Substitutions in a minibinder against an endonuclease/exonuclease/phosphatase family protein

Target sequence: MLLVSANVNGIRAAVRRGGLAWLEAAAPDVVTLQEVRASDAELRAALAGSAFEGWHVAHVASTTKGRAGVAVLSRTAPLAVRESLRGPAGEEFAGAGRWVEADVVVGQSVVTVASAYVHTGEAGTPRQDEKMRFLSAMTQRLREWTDDGRCSRRRLTGSSR

Starting binder sequence: MAKEVKPVKKYETENYTVYLYELSEYFDPDKKTYVVAIEYKSGKKHRVPVFTPDGKGVVLIFFN

Predicted structure:
Amino acid sequence: MLLVSANVNGIRAAVRRGGLAWLEAAAPDVVTLQEVRASDAELRAALAGSAFEGWHVAHVASTTKGRAGVAVLSRTAPLAVRESLRGPAGEEFAGAGRWVEADVVVGQSVVTVASAYVHTGEAGTPRQDEKMRFLSAMTQRLREWTDDGRCSRRRLTGSSR
Amino acid sequence: MAKEVKPVKKYETENYTVYLYELSEYFDPDKKTYVVAIEYKSGKKHRVPVFTPDGKGVVLIFFN
């Protein structure tokens, strides 16, 4: 199984520069993209005519045009897509275009994949504090995966559903 | 169609190999742009958090 991750610095620009063709030639099973900088429709249009045409696209764009955006591309529809982090971080970073998870099927395996785009930050500014909160939430999410999601999903609330 | 590029780094483990490519020509001519490829060898549970050198790109994998 081959997974490829690329910060494309705008998917449409990457097409013009041959970056999409490079990704095609790598023949990946799963692709994660960062800095997509496009709407759902623009992303699908950029993939049209490529080897990724007809792939499932799990995409979270930023509500701020021309910024961020993350995607997971898979050959078939994932078993689940999660477009945000959990809890307060999920609310704070909703619409930031910086996190998407998918449970993708590759052959007989199920893999949980995330595409994340971390803030640049700037020391001594509110942007650095925002970056650190995002990194903390990512670290917590990774621990939830490692700790077996059965306990962290539903049993902690006292309900099976 | 795509020009062949060799990885700048390779990290091999028992279960997976991580390749790092520098592809600034294809993605961002003004700064180093990295692409990460992960070749998975076995079906054991793994978490593979990968950051680009600038800490902006993250790929997270968990096998069931």

The target was an endonuclease/exonuclease/phosphatase family protein from Actinomycetes, possibly a single domain of it. In the 64-residue starting binder, strand 3 paired with target Met1 to Ser5, and strand 5 with target Thr112 to Ala116. Strand 4 lay beside the target helix bearing Met138, Leu142 and Trp145, while a binder loop covered target Ala14 to Trp22. All structures and binding outcomes were computational estimates, and none was measured.

Each mutant was made from, and compared with, the best design so far. Residues belong to the binder unless assigned to the target.

1. Changing aspartate 28 to glutamate, isoleucine 38 to lysine and isoleucine 61 to lysine weakened predicted binding. Glu28 lost the hydrogen bond to target Asn9, while Lys38 kept its backbone pairing. Ile61 had rested on target Leu3, but Lys61 met target Thr112 and Trp145, suggesting that strand 5 slipped rather than bury a charge.

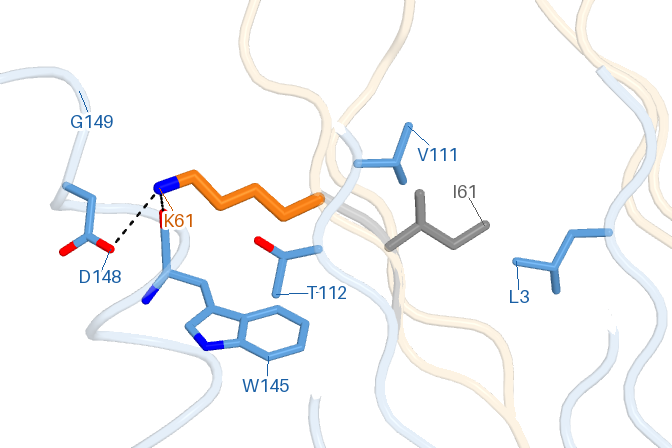
Isoleucine 61 to lysine near target Leu3, Thr112 and Trp145, with the old side chain gray, the new one orange and target residues blue. Throughout, dashed lines are the polar contacts of just the one model drawn; the discussion ignores those that don't recur across predictions.

2. With phenylalanine 27 to isoleucine, phenylalanine 62 to aspartate and phenylalanine 63 to leucine, predicted affinity fell. Loop residue 27 lost target Ala14 and Gly19, and Leu63 lost target Met1. Asp62 kept its backbone bond but placed a charge against target Trp145, probably a poor substitute for an aromatic ring.

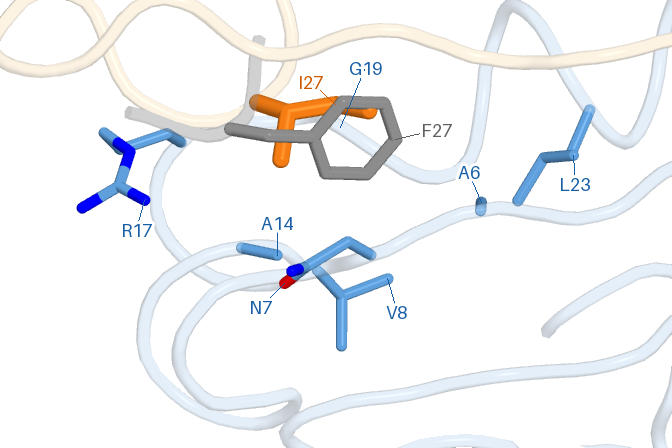
Phenylalanine 27 to isoleucine near target Val8, Ala14 and Gly19.

3. Proline 49 to glutamine, in strand 4, improved predicted binding and was carried forward. Proline had only grazed target Leu142, whereas glutamine packed against it. Val18 also gained target Leu156, and Phe51 gained target Leu135. Replacing proline restores a backbone NH, which may have helped the strand settle.

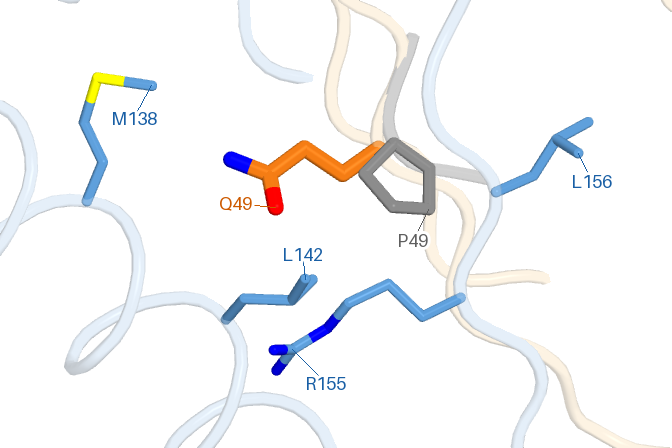
Proline 49 to glutamine near target Leu142 and Arg155.

4. Phenylalanine 27 to leucine left predicted binding essentially unchanged and was not kept. Leucine retained target Gly19 but gave up target Val8, Ala14 and Arg17. A new salt bridge from Lys31 to target Glu35 may have compensated; the ring itself appeared dispensable.

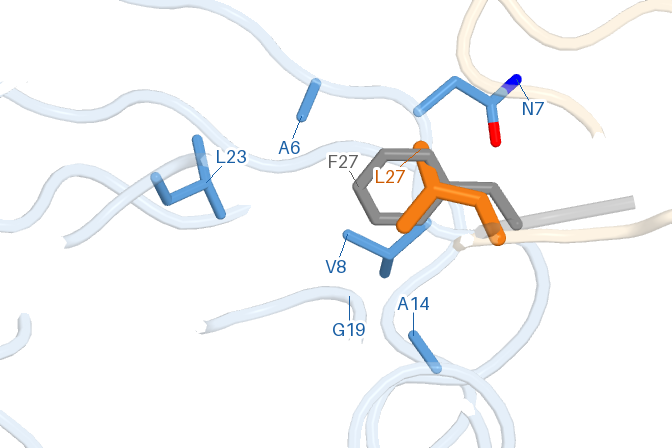
Phenylalanine 27 to leucine near target Val8, Ala14 and Gly19.

5. The mutant carrying glutamine 49 to arginine ranked about level, so glutamine stayed. Arginine still lay against target Leu142 and added a hydrogen bond to target Thr139, while Val18 lost target Leu156. Either long polar side chain seemed to suit this position.

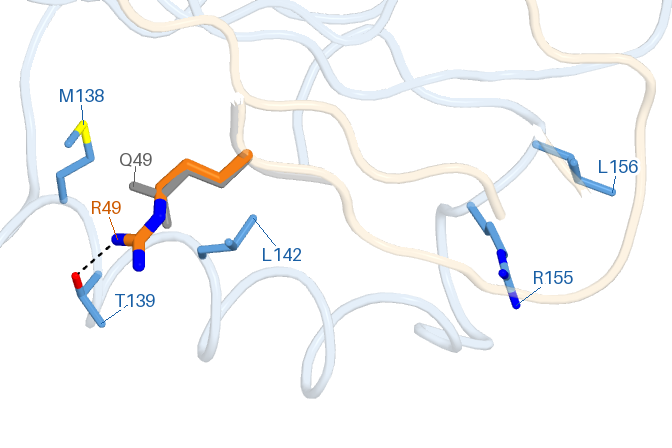
Glutamine 49 to arginine near target Thr139 and Leu142.

6. Valine 59 to tryptophan reduced predicted binding. Valine had sat against target Ser5. Tryptophan instead occupied the pocket of target Trp99, Ala114, Leu142 and Trp145, previously filled by Leu60, and Lys56 lost its backbone bond to target Val118. The large ring probably forced strand 5 out of register.

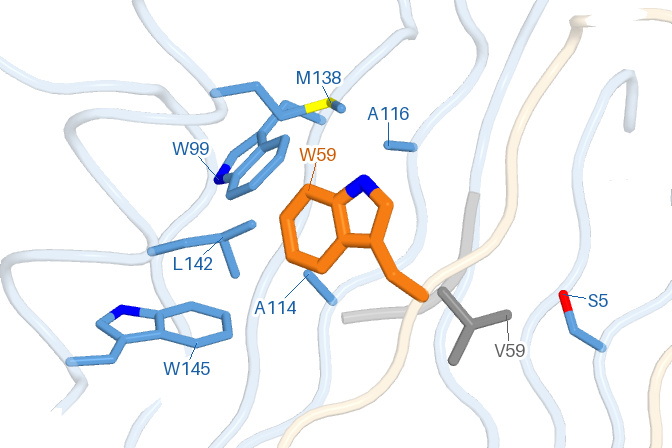
Valine 59 to tryptophan near target Ser5, Trp99 and Trp145.

7. Predicted affinity fell sharply with leucine 23 to tyrosine, valine 36 to isoleucine and valine 50 to proline. The binder shifted on the target. Tyr23 lost target Trp22, and Pro50 lost a marginal contact with target Leu156, although Ile36 still paired with target Ser5. Proline may have distorted strand 4, but its effect was not isolated.

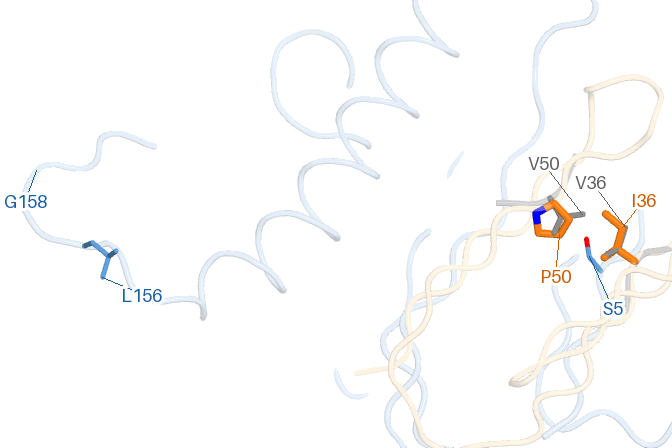
Valine 36 to isoleucine and valine 50 to proline near target Ser5 and Leu156.

8. Phenylalanine 27 to aspartate, valine 36 to histidine and lysine 56 to tyrosine gave a mutant less likely to bind, by the model. Asp27 traded nonpolar packing for a salt bridge to target Arg17, and His36 kept its backbone pairing. Tyr56 still touched target Tyr117 but lost the hydrogen bonds to target Val118 and Thr120, possibly loosening the loop before strand 5.

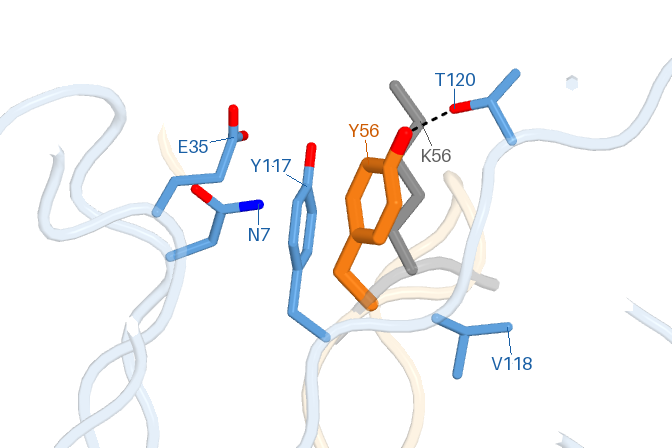
Lysine 56 to tyrosine near target Tyr117, Val118 and Thr120.

9. Predicted binding was weaker after lysine 9 to glutamine, valine 50 to methionine and phenylalanine 62 to aspartate. Neither Gln9 nor Met50 held a stable contact with the target. Asp62 left target Trp145 and Thr146 for target Cys151. As in mutant 2, losing the ring at 62 was a plausible cause.

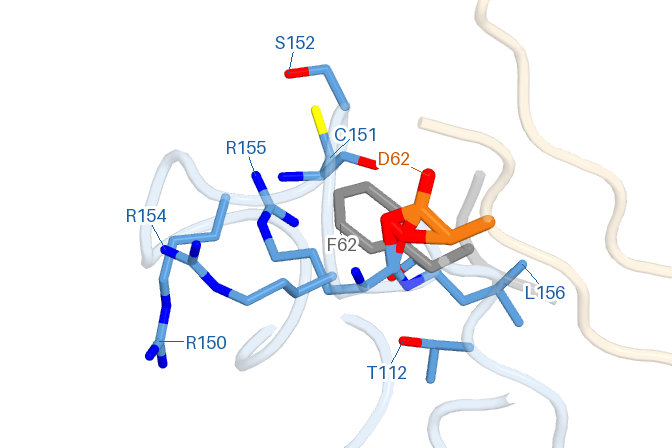
Phenylalanine 62 to aspartate near target Thr112 and Cys151.

10. Glutamate 39 to proline greatly reduced predicted binding. Glutamate had only brushed target Met1 and Leu2, yet the binder moved, and Tyr40 lost its packing on target Met1 and Gln49 on target Leu142. Position 39 lies between residues that pair with the target, so proline probably disrupted the backbone of strand 3.

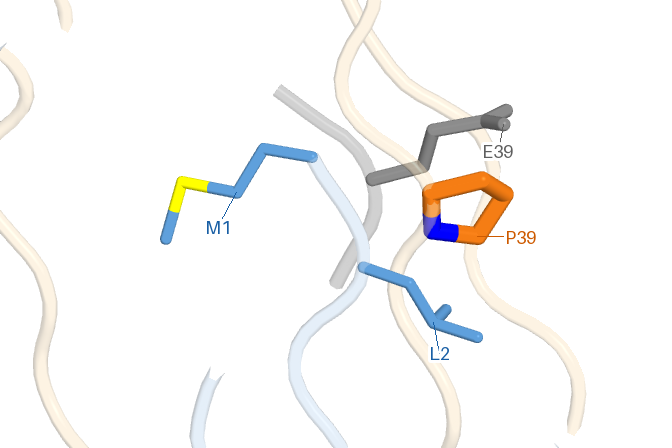
Glutamate 39 to proline near target Met1 and Leu2.

11. The combination of tyrosine 40 to glutamine, proline 53 to leucine and glycine 55 to aspartate ranked lower. Gln40 kept its backbone bond to target Met1 but no longer packed against it. Loop positions 53 and 55 had little target contact before or after. Replacing proline and glycine may nevertheless have reshaped the loop, since Lys56 lost its backbone bond to target Val118.

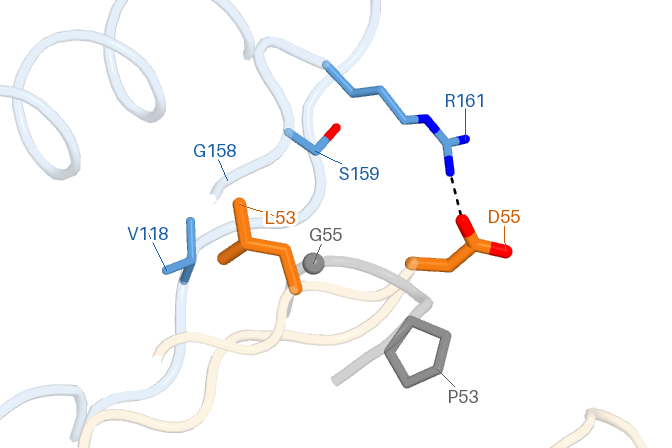
Proline 53 to leucine and glycine 55 to aspartate near target Val118 and Ser159, with the old binder laid onto the new pose.

12. Lysine 9 to arginine, tyrosine 26 to tryptophan and tyrosine 40 to phenylalanine made little difference to predicted affinity and were not retained. Position 9 remained off the interface, and Phe40 preserved tyrosine's contacts with target Met1. Trp26 gave up close packing on target Gly18, Gly19 and Trp22, so this loop appeared tolerant.

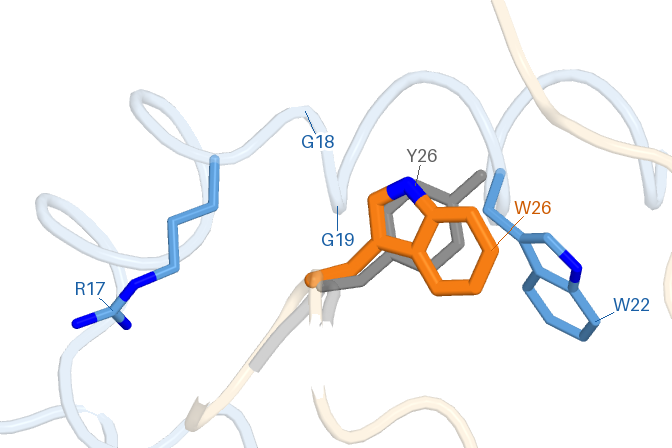
Tyrosine 26 to tryptophan near target Gly18, Gly19 and Trp22.

13. With alanine 37 to glycine, glutamate 39 to serine and arginine 47 to lysine, the mutant was far less likely to bind, by the model. It could not be placed reliably, so its contacts were unknown. Ala37 and Glu39 had lightly touched the target's first strand, and Arg47 had packed on target Leu142 and Thr146. Flexible glycine may have destabilized strand 3, though this remained conjecture.

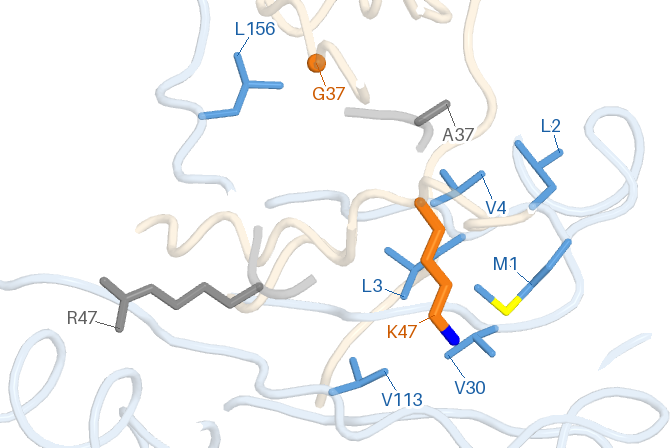
Arginine 47 to lysine and alanine 37 to glycine near target Leu2, Leu3 and Val4, with the mutant laid onto the earlier design's pose.

14. Alanine 2 to proline, arginine 47 to valine and glycine 57 to alanine strengthened predicted binding, and all were carried forward. Pro2 packed on target Trp22, Ala25 and Ala26, where alanine had held no stable contact. Ala57 turned a slight touch on target Gln34 into packing. Val47 lost target Leu142 but formed backbone bonds to target Ser152 and Arg154, consistent with valine's preference for strands. Any of these could have contributed.

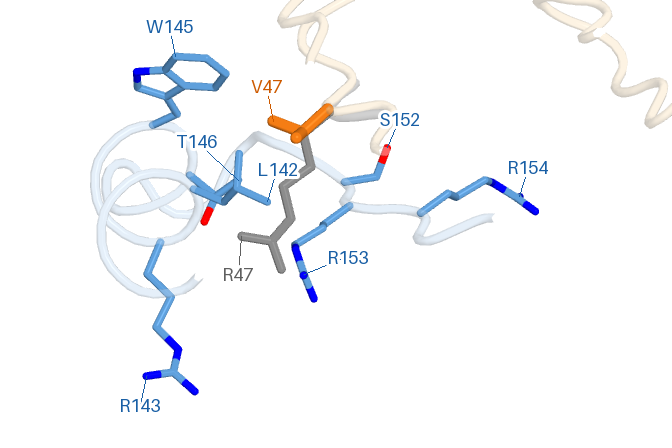
Arginine 47 to valine near target Thr146, Ser152 and Arg154.

15. Predicted affinity rose with valine 18 to isoleucine, tyrosine 40 to phenylalanine and lysine 45 to arginine, and this mutant became the best design so far. Ile18 maintained contact with target Leu156, and Phe40 restored packing on target Met1, which had lapsed. However, Arg45 lost lysine's salt bridge to target Asp148 and backbone bond to target Ser152. The contacts did not clearly explain the gain.

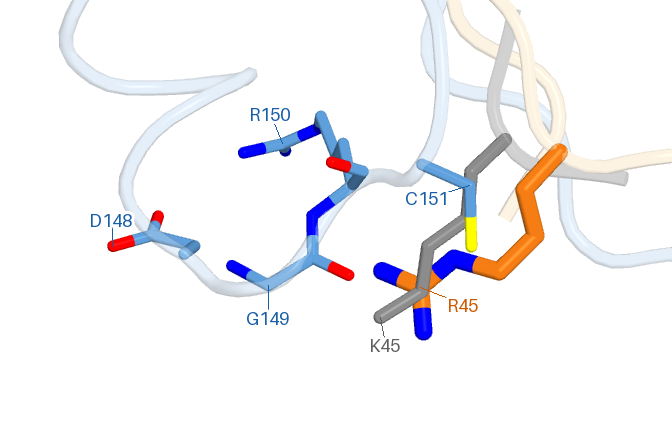
Lysine 45 to arginine near target Asp148 and Cys151.

16. Aspartate 28 to threonine, valine 35 to alanine and valine 50 to isoleucine lowered predicted affinity. Thr28 kept the hydrogen bond to target Asn9, and Ile50 packed more closely on target Leu156. Ala35 still touched target Ala6 and Trp22 but may have filled that space less well. The contacts revealed no clear cause.

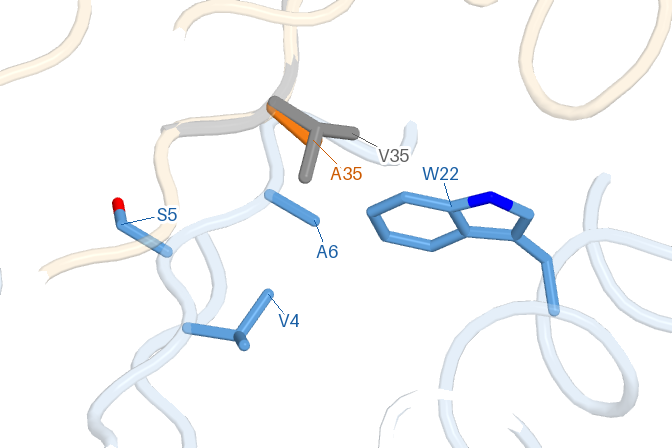
Valine 35 to alanine near target Ala6 and Trp22.

17. Phenylalanine 62 to alanine weakened predicted binding. Alanine kept the backbone bond to target Thr112 and some contact with target Trp145, but no longer packed on the threonine. Together with the aspartate mutants, this single substitution suggested that position 62 needed a large nonpolar side chain.

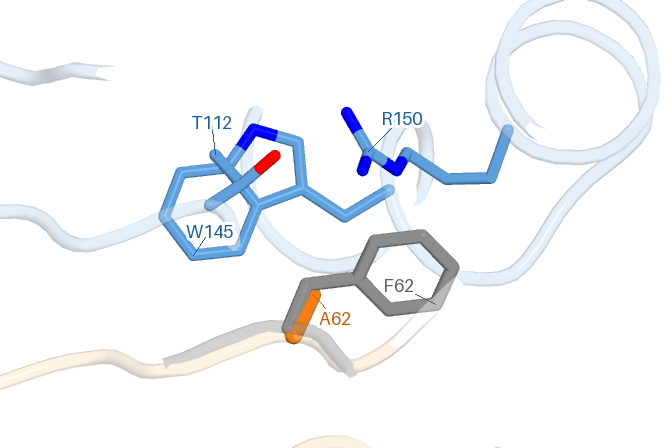
Phenylalanine 62 to alanine near target Thr112 and Trp145.

Mutant 15 was the best design overall. It ranked far above the starting binder, with a confidently predicted interface, and carried the substitutions Pro2, Ile18, Phe40, Arg45, Val47, Gln49 and Ala57.

Final binder sequence: MPKEVKPVKKYETENYTIYLYELSEYFDPDKKTYVVAIEFKSGKRHVVQVFTPDGKAVVLIFFN

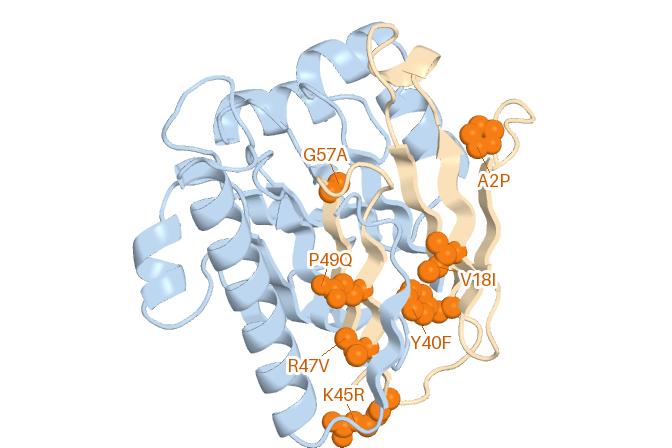
The final complex, with the target pale blue, the binder pale orange and side chains differing from the start shown as orange spheres.

The predictions favored a binder that paired its strands with the target's. Positions 36, 38 and 40 bonded to the target's first strand, 58, 60 and 62 to target Thr112 to Ala116, and 47 and 49 to target Ser152 and Arg154. In strand 5, the preferred arrangement had compact valine at 59, leucine at 60 in the pocket by target Trp99, nonpolar isoleucine at 61 and phenylalanine at 62 against target Trp145. A long polar side chain, glutamine or arginine, suited 49.

On evidence from combined substitutions only, the model also favored proline at 2, an aromatic ring at 40, valine at 47, alanine at 57 and retention of Lys56. Positions 26 and 27 tolerated other bulky, uncharged residues. The predictions argued against proline within the pairing strands, tryptophan at 59 and a small side chain at 62, and less directly against glycine at 37 and charge at 61 or 62.